# A Nanobody Against Protein dltD: Contacts Around an Exposed Arginine

An arginine dominates this site. In the starting design, more of the binder's residues touched it than touched any other residue of the target. It carries a positive charge at the end of a long, largely nonpolar chain, so a binder can meet it with opposite charge, with hydrogen bonds, or with side chains laid along its length.

The target is protein dltD from Aeribacillus, possibly one domain of it. The binder is a nanobody, a single antibody domain that reaches its target mainly through three loops, CDR1, CDR2 and CDR3. Both chains are numbered sequentially from their first residue.

Target: MDILLEERENQTIYFYCIASNDYRYDLAVIFSNQFFGKAMVMSLQTERFMLMCKEDIDKEEIWADKLGIHCTDTEQCKDFFRTILTNHHLAEQY
Starting design: QVQLQESGGGLVQAGESLRLSCAASGGTSSLYDMGWFRQAPGKEREFVASITVLYGLPYAMDFVKGRFTISRDNSKNTLYLQMNSLKPEDTAVYYCAATERRSTTLADRSYDYWGQGTQVTVSS

Computed backbone of the complex, before any changes:
Amino acid sequence: MDILLEERENQTIYFYCIASNDYRYDLAVIFSNQFFGKAMVMSLQTERFMLMCKEDIDKEEIWADKLGIHCTDTEQCKDFFRTILTNHHLAEQY
Amino acid sequence: QVQLQESGGGLVQAGESLRLSCAASGGTSSLYDMGWFRQAPGKEREFVASITVLYGLPYAMDFVKGRFTISRDNSKNTLYLQMNSLKPEDTAVYYCAATERRSTTLADRSYDYWGQGTQVTVSS
């Protein structure tokens, strides 16, 4: 098996344990130059992920099932995603 | 099968500390989460705290935040609950629980393996 491309980078993986009244979500978030301005958001519980930018946040049909987020929590999760994507943007500017 | 054995319970005065231990054995490599529940007399068993086995992500309920710390020793397959500033209302049987399922629900039905429990009694 031949390696046709190899790229390496150093990035921080952010692990989040977030909760509502009834549910806990265990998430990993990765920012990489290979994601063209999107964050990789992975659920440790569903073992699925998606690439997310700010425009995707309001479209819960793209992410809620993949991330195992219950319908009662989608609005709180939108606020969480806005926060982490905003904080990353601010950190990059410094 | 996974087997859980609690220890460290006892009688203490309000404001004192206890450290509970839970030794896990019997095929623990597939565990996703381990946690502590408690049951006071006449009450339903309630979730206290848990930690994901693979990633070490701790979570504790608000009523114990800042007083109880959950941790795990990977080399000994042992779960700990450090309980500080104990209050009479913390009096309960404390149970160690574990699951292989990747559930989002914080309830006893989400846990497949249970210890026998250890009594914690906090006197005023």

The structures and rankings below were all computed; none of the binding effects has been measured in an experiment.

The arginine is R24. Around it on the target lie F15, Y16 and C17, the tyrosines Y23 and Y25, the acids D22, D26 and E47, and a patch formed by L44, Q45 and H70. In the starting design, D33 of CDR1 formed a salt bridge with R24, S50 of CDR2 hydrogen-bonded to it, and the CDR3 backbone paired with it at T104. CDR2 also covered F15 with Y55 and L57, while R102 of CDR3 reached E47. Each round below was compared with the best design so far, and designs were ranked by predicted binding.

## Round 1: Y55→V

Y55 sits in CDR2, where its ring lay against F15 and L44 of the target. The mutation put a small, branched nonpolar side chain in its place. The design ranked about the same, and the starting design remained the best so far. V55 still touched F15 but no longer reached L44, probably because valine is much smaller than tyrosine. The L44 contact seems to have mattered little here.

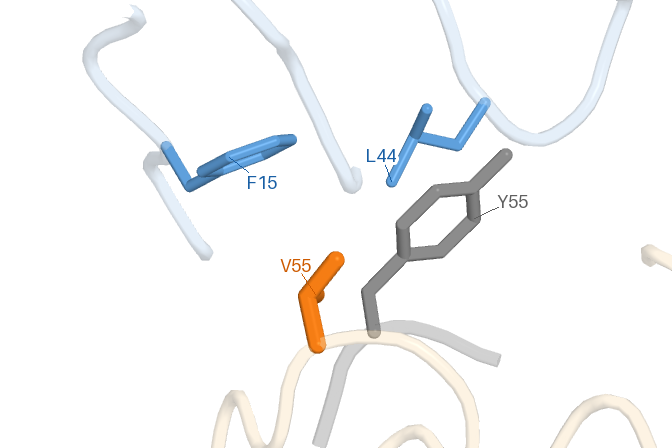
Y55→V beside target residues F15 and L44, with the old side chain in gray, the new one in orange and the target in blue. Throughout, dashed lines are the polar contacts of just the one model drawn; the text goes by what most predictions agree on, which may be fewer bonds.

## Round 2: Y32→E

Y32, in CDR1, hydrogen-bonded to the target's D26 and rested against Q45. Glutamate replaced this aromatic residue with a negatively charged one. The result ranked worse, so Y32 stayed. The model could not place E32 with confidence, which leaves its contacts unknown. A likely reason is charge: a second acid near D26 would be repelled by it.

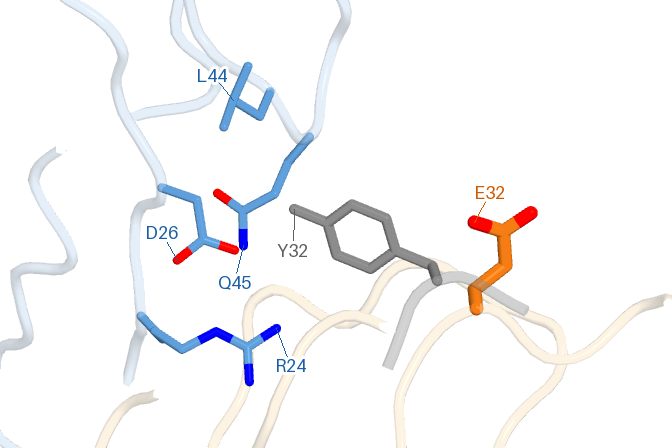
Y32→E, shown with target residues R24, D26, L44 and Q45.

## Round 3: T104→Y

T104 lies in CDR3. Its backbone paired with the backbone of R24, and the residue also touched Y25 and Q45 and hydrogen-bonded to H70. The mutation kept a hydroxyl group but added a large aromatic ring. This version ranked worse and was not carried forward. The position of Y104 was uncertain in the model, so no replacement contacts can be named. Size is the probable difficulty, since tyrosine is far bulkier than threonine.

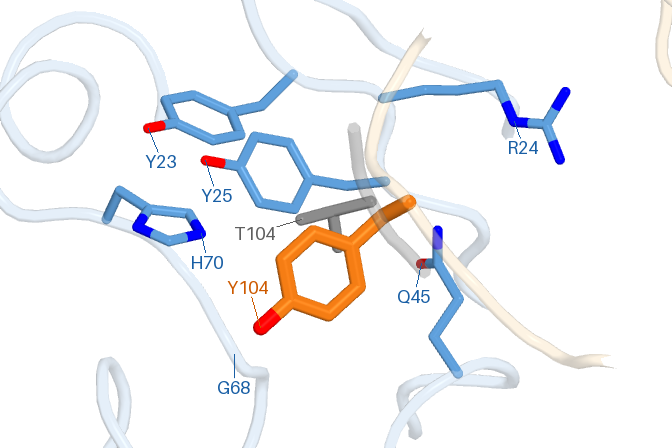
T104→Y, with target residues Y23, R24, Y25, Q45, G68 and H70.

## Round 4: Y32→F

This round returned to Y32, with its hydrogen bond to D26 and its contact with Q45. Phenylalanine keeps the ring and removes only the hydroxyl. The design ranked worse than the best so far, and Y32 was retained. F32 had no reliably predicted position. Because the hydroxyl is the only thing removed, losing the hydrogen bond to D26 is a reasonable explanation, at least with the rest of the starting design around it.

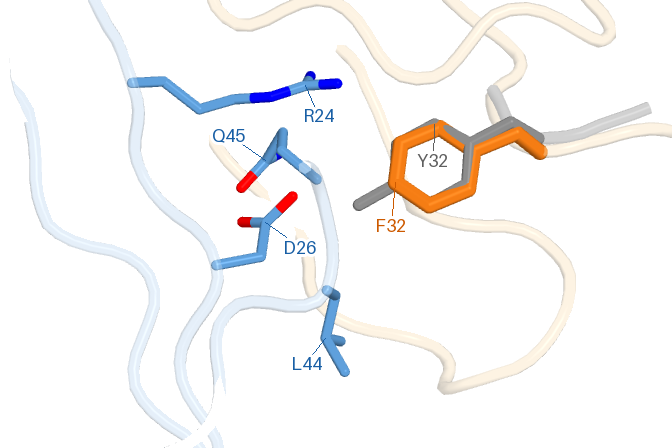
Y32→F, drawn with target residues R24, D26, L44 and Q45.

## Round 5: R102→H

R102 of CDR3 formed a salt bridge with the target's E47, hydrogen-bonded through its side chain to the backbone of L44, and lay against Q45 and E47. Histidine is shorter and usually carries little positive charge near neutral pH. Once again the design ranked worse, and R102 remained. The model gave no dependable placement for H102. The likeliest cost is a weaker charge partner for E47.

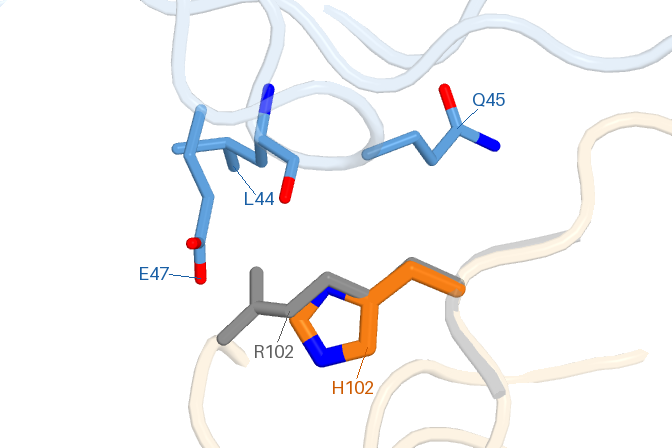
R102→H, shown with target residues L44, Q45 and E47.

## Round 6: S103→R

S103, next along CDR3, met Q45 through a hydrogen bond from its own backbone, so its side chain was not part of the listed contact. The mutation introduced a long, positively charged side chain. The ranking was about the same, and S103 was kept. The backbone hydrogen bond to Q45 survived, but the new charge sat near the positive R24. Nearby, T105 gained contact with Y23, while T104 lost its contact with Q45 and its hydrogen bond to H70. These gains and losses may have roughly offset one another.

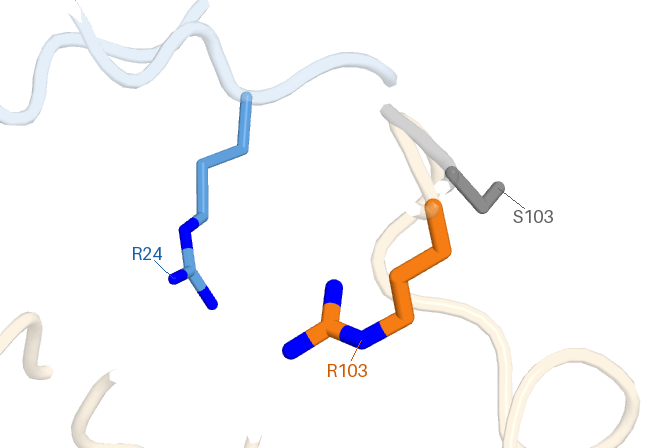
S103→R beside target residue R24.

## Round 7: S103→L

The same serine, with its backbone hydrogen bond to Q45, was next exchanged for leucine, which is nonpolar and uncharged. There was again no real change in rank, and the best design so far stood. L103 kept the backbone hydrogen bond. T104, however, lost its contacts with Y25 and Q45 and its hydrogen bond to H70. With arginine and leucine both ranking level with serine, the side chain at 103 appears to have had little influence, perhaps because the contact there belonged to the backbone.

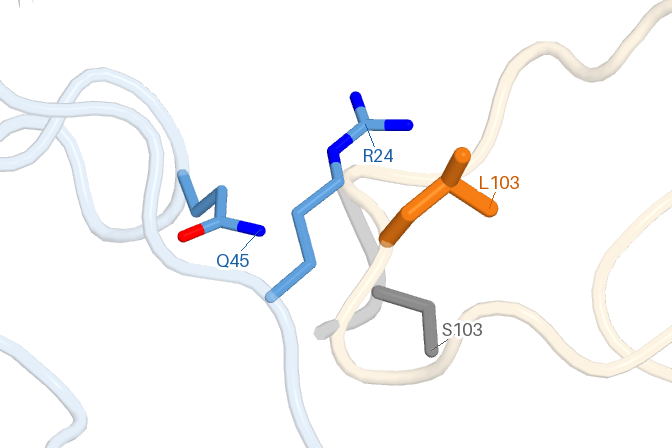
S103→L, with target residues R24 and Q45.

## Round 8: D33→M

D33, in CDR1, formed the salt bridge with R24. Methionine removed the negative charge and supplied a long, flexible, nonpolar side chain. The design ranked far better and became the best so far, so M33 was carried forward. M33 lay against R24 instead of pairing with its charge. In CDR2, S50 and L57 each gained a backbone hydrogen bond to R24, while Y59 lost its contact with that residue. Methionine probably suits the nonpolar length of the arginine chain, though the added backbone contacts may have contributed as well.

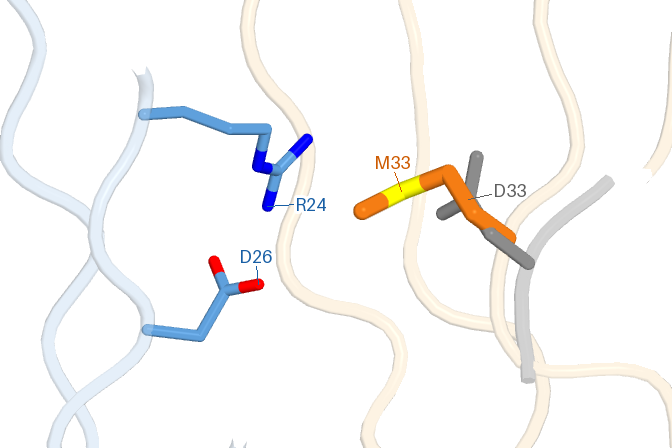
D33→M, shown with target residues R24 and D26.

## Round 9: T104→I

In the design carrying M33, T104 touched Y23, Y25 and Q45, paired backbone to backbone with R24, and hydrogen-bonded to H70. Isoleucine is also branched, but it has no hydroxyl. The design ranked far worse, and T104 stayed. I104 kept every one of those contacts except the hydrogen bond to H70. That loss is the natural suspect, yet it cannot be the whole account: both mutations at S103 also lost this bond without a change in rank.

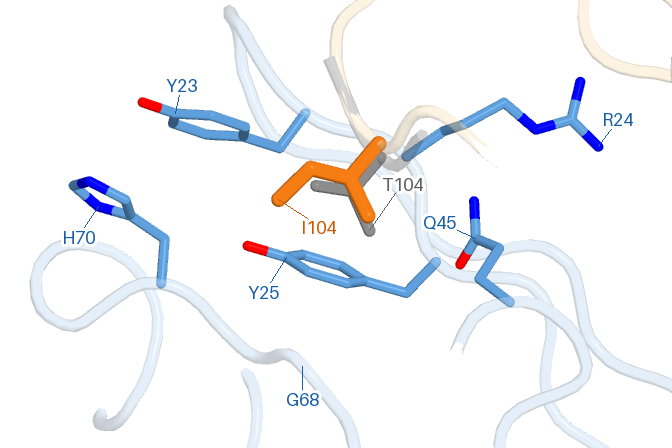
T104→I, with target residues Y23, R24, Y25, Q45, G68 and H70.

## Round 10: L57→V

L57 of CDR2 lay against F15 and D26 and made a backbone hydrogen bond to R24. Valine is nonpolar too, but shorter. This mutation ranked far worse, leaving L57 in place. The model was unsure where V57 sat, so its contacts cannot be compared. The shorter side chain probably filled the space beside F15 less well.

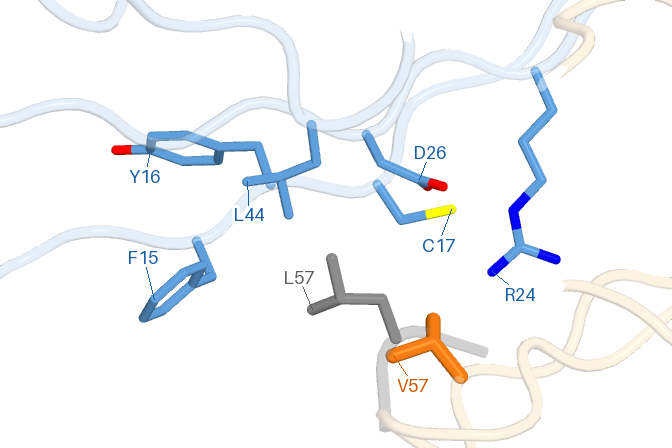
L57→V, drawn with target residues F15, Y16, C17, R24, D26 and L44.

## Round 11: T105→S

T105, in CDR3, touched Y23 of the target. Serine keeps the hydroxyl and drops a methyl group. The design ranked better, and S105 joined M33 in the best design so far. S105 touched Y23 just as T105 had, so the listed contacts do not explain the gain. The smaller side chain may simply have fitted more easily.

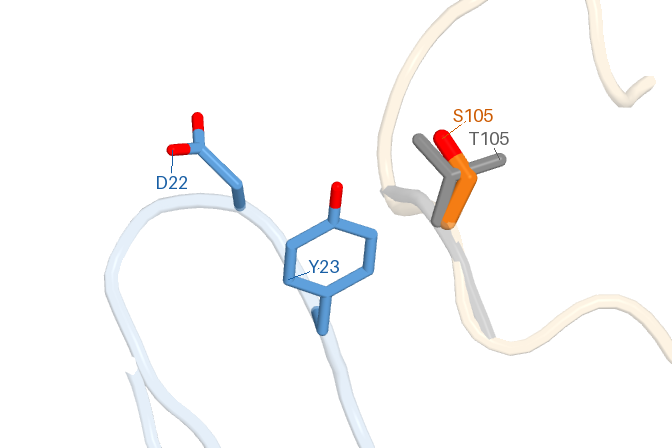
T105→S beside target residues D22 and Y23.

## Round 12: L57→V

The valine mutation was tried again, now with S105 present. L57 still lay against F15 and D26 and still made its backbone hydrogen bond to R24. The design ranked worse, and L57 was kept. This time V57 was placed with confidence: it touched C17, lost F15 and D26, and retained the backbone bond. Its reduced size is a plausible cause, since the contact with F15 depended on the side chain.

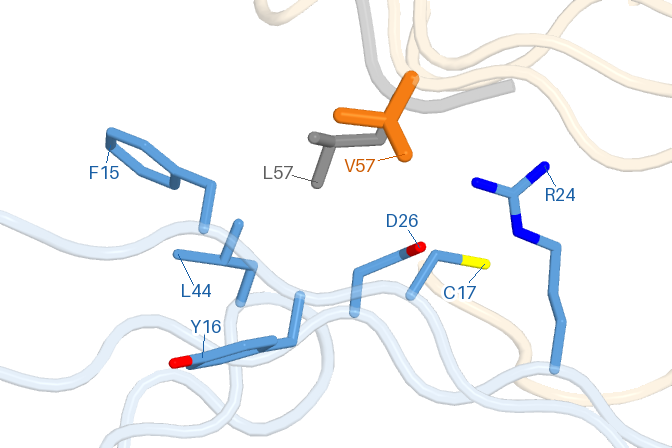
L57→V in the design carrying S105, with target residues F15, Y16, C17, R24, D26 and L44.

## Round 13: S50→Q and T104→W

Two mutations were made together. S50 of CDR2 bonded to R24 both through its backbone and through a further hydrogen bond. T104 had its contacts with Y23, Y25 and Q45, its backbone pairing with R24 and its bond to H70. Glutamine is longer than serine, and tryptophan is much larger than threonine. The pair ranked far worse, and neither was kept. Neither new side chain had a trustworthy position. Bulk at 104 is a likely contributor, given the result with tyrosine, but the share owed to Q50 cannot be separated.

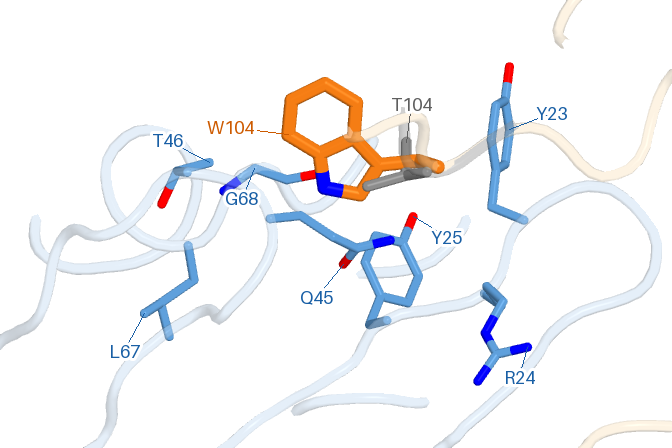
T104→W, shown with target residues Y23, R24, Y25, Q45, T46, L67 and G68.

## Round 14: Y55→F and S105→T

Y55 touched F15 and L44, and S105 touched Y23. Phenylalanine removed the hydroxyl at 55, while threonine restored the original residue at 105. Together they ranked worse, so Y55 and S105 stayed. Both new residues kept the contacts of the old ones, and the only listed loss was between L57 and D26. The return to T105 may account for much of the drop, since the opposite change had ranked better, but the effect of F55 was not isolated.

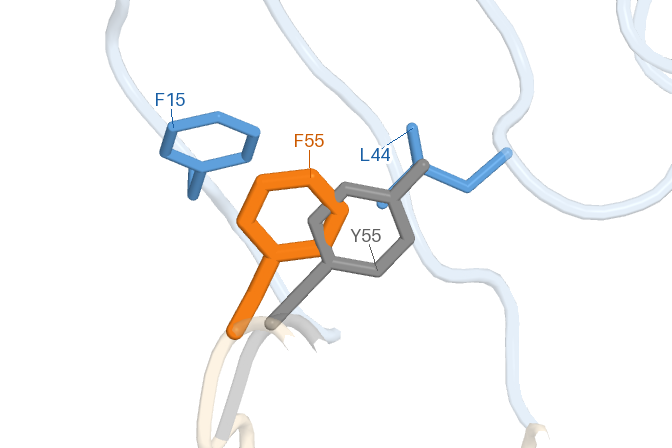
Y55→F beside target residues F15 and L44.

## Round 15: Y32→F and Y55→I

Y32 hydrogen-bonded to D26 and touched Q45; Y55 lay against F15 and L44. This pair removed the hydroxyl at 32 and replaced the ring at 55 with a branched nonpolar side chain. The design ranked better, and both mutations were carried forward. F32 now touched L44 and Q45, while I55 kept F15 and gave up L44. T52 gained contact with D26, but the backbone hydrogen bond from S103 to Q45 disappeared. The improvement may reflect a more nonpolar surface facing L44 and F15. It belongs to the pair: F32 alone had ranked worse in the starting design, before M33 and S105 were present.

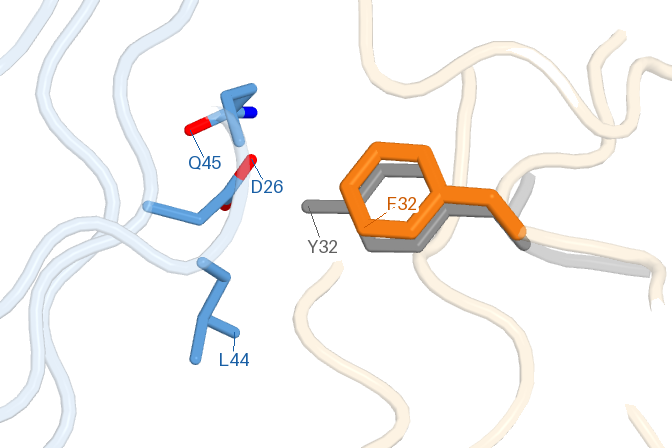
Y32→F, with target residues D26, L44 and Q45.

## Round 16: L57→F

L57 retained its contacts with F15 and D26 and its backbone hydrogen bond to R24. Phenylalanine offered a larger, flat aromatic side chain. The design ranked worse, and leucine remained. F57 touched F15 and Y16 and kept the backbone bond, but lost D26. More aromatic contact did not help, perhaps because the ring was too large for this place.

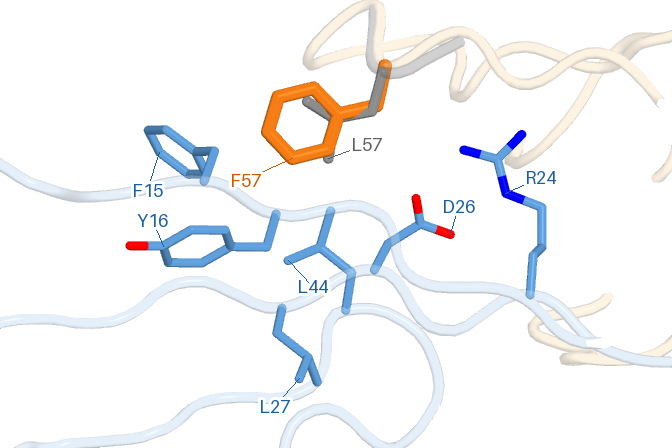
L57→F, shown with target residues F15, Y16, R24, D26, L27 and L44.

## Round 17: T52→N and T104→I

T52 of CDR2 touched D26, and T104 held its familiar set of contacts, including the bond to H70. Asparagine brought an amide group to 52, and isoleucine again removed the hydroxyl at 104. Together they ranked far worse, and neither was carried forward. N52 gained a hydrogen bond to D26, I55 reached L44, and L57 reached Y16 and C17. I104 once more lost only the bond to H70. The extra contacts did not rescue the design, and I104 is the likelier cause because it had ranked far worse on its own.

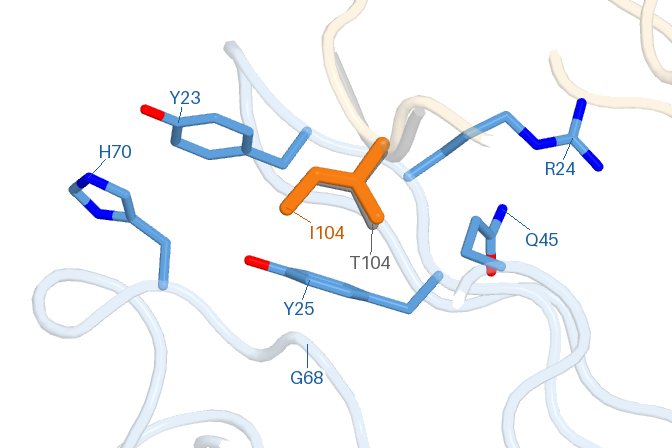
T104→I, made together with T52→N, with target residues Y23, R24, Y25, Q45, G68 and H70.

## Round 18: I55→S and T104→I

I55 touched F15, while T104 had the same contacts as before. Serine made position 55 small and polar, alongside another trial of isoleucine at 104. The design ranked worse, and both original residues stayed. S55 still touched F15, and I104 lacked only the hydrogen bond to H70. The absent hydroxyl at 104 again fits the result, but what serine contributed remains unknown.

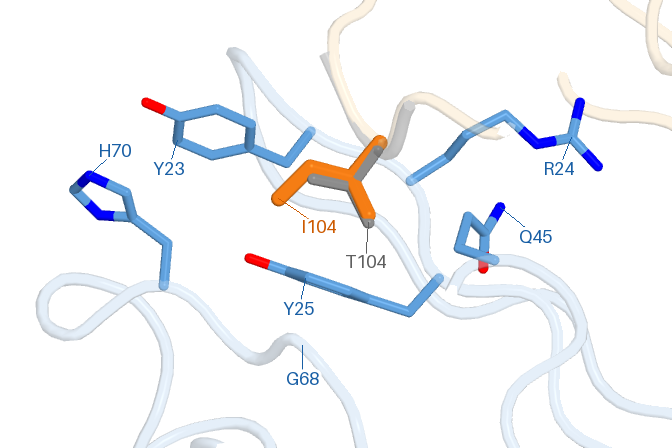
T104→I, made together with I55→S, with target residues Y23, R24, Y25, Q45, G68 and H70.

## Round 19: L57→I

L57 touched F15 and D26 and bonded to R24 through its backbone. Isoleucine has the same number of atoms as leucine but branches closer to the backbone. It ranked about the same, so the best design so far was unchanged. I57 kept F15 and the backbone bond, exchanging D26 for C17. Similar size and nonpolar character probably explain the near-equivalence.

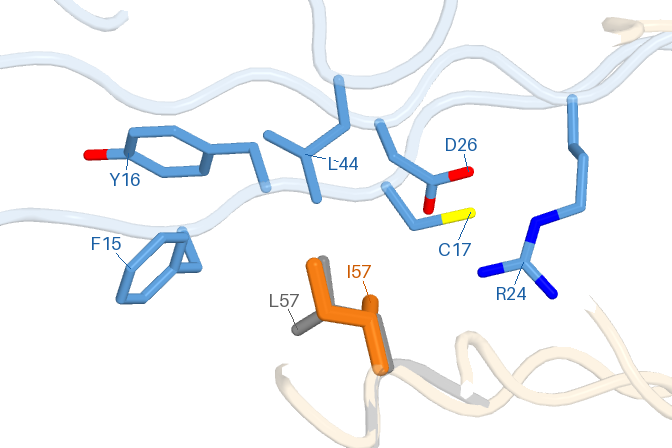
L57→I, drawn with target residues F15, Y16, C17, R24, D26 and L44.

## The best design overall

The best design was the one reached with Y32→F and Y55→I, which also carried D33→M and T105→S. It ranked far better than the starting design, and its interface was predicted with confidence.

Final design: QVQLQESGGGLVQAGESLRLSCAASGGTSSLFMMGWFRQAPGKEREFVASITVLIGLPYAMDFVKGRFTISRDNSKNTLYLQMNSLKPEDTAVYYCAATERRSTSLADRSYDYWGQGTQVTVSS

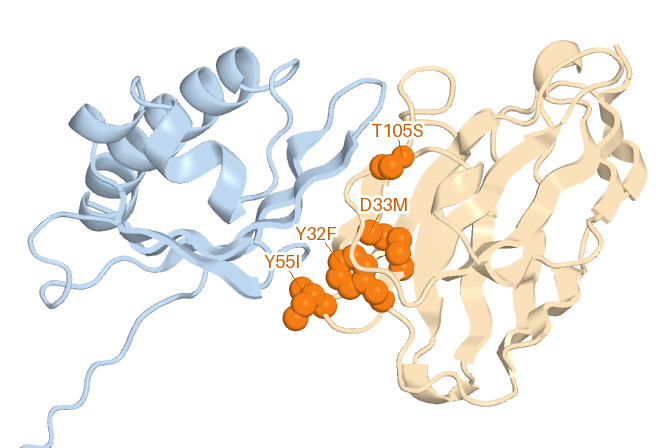
The whole final complex, with the target in pale blue, the binder in pale orange and the side chains that differ from the start as orange spheres.

## What this target wants from a binder

The predictions favor surrounding R24 with backbone hydrogen bonds and a nonpolar side chain. At 33, methionine was far preferable to aspartate, so an obvious salt bridge was not the best answer there. Charge still had a place at 102, where arginine met E47 and histidine ranked worse.

In CDR2, position 57 calls for a nonpolar side chain of about leucine's size, set against F15. Isoleucine was equivalent, valine ranked worse in both designs tested, and phenylalanine also ranked worse. Position 55 was more tolerant: valine matched tyrosine in the starting design, and isoleucine was part of a successful pair. Phenylalanine and serine there were tested only alongside other mutations, so their own effects remain open.

At 104, threonine is the residue to keep. Isoleucine ranked worse or far worse in every design that contained it, and tyrosine and tryptophan also appeared in lower-ranked designs. A small side chain with a hydroxyl is favored, although the bond to H70 may not be the full reason. Serine at 105 was preferred to threonine beside Y23, and the side chain at 103 mattered little.

Position 32 depends on its surroundings. Glutamate near D26 is best avoided, while phenylalanine ranked worse alone in the starting design but belonged to a better pair later. The predictions therefore favor retesting such a residue after its neighbors change.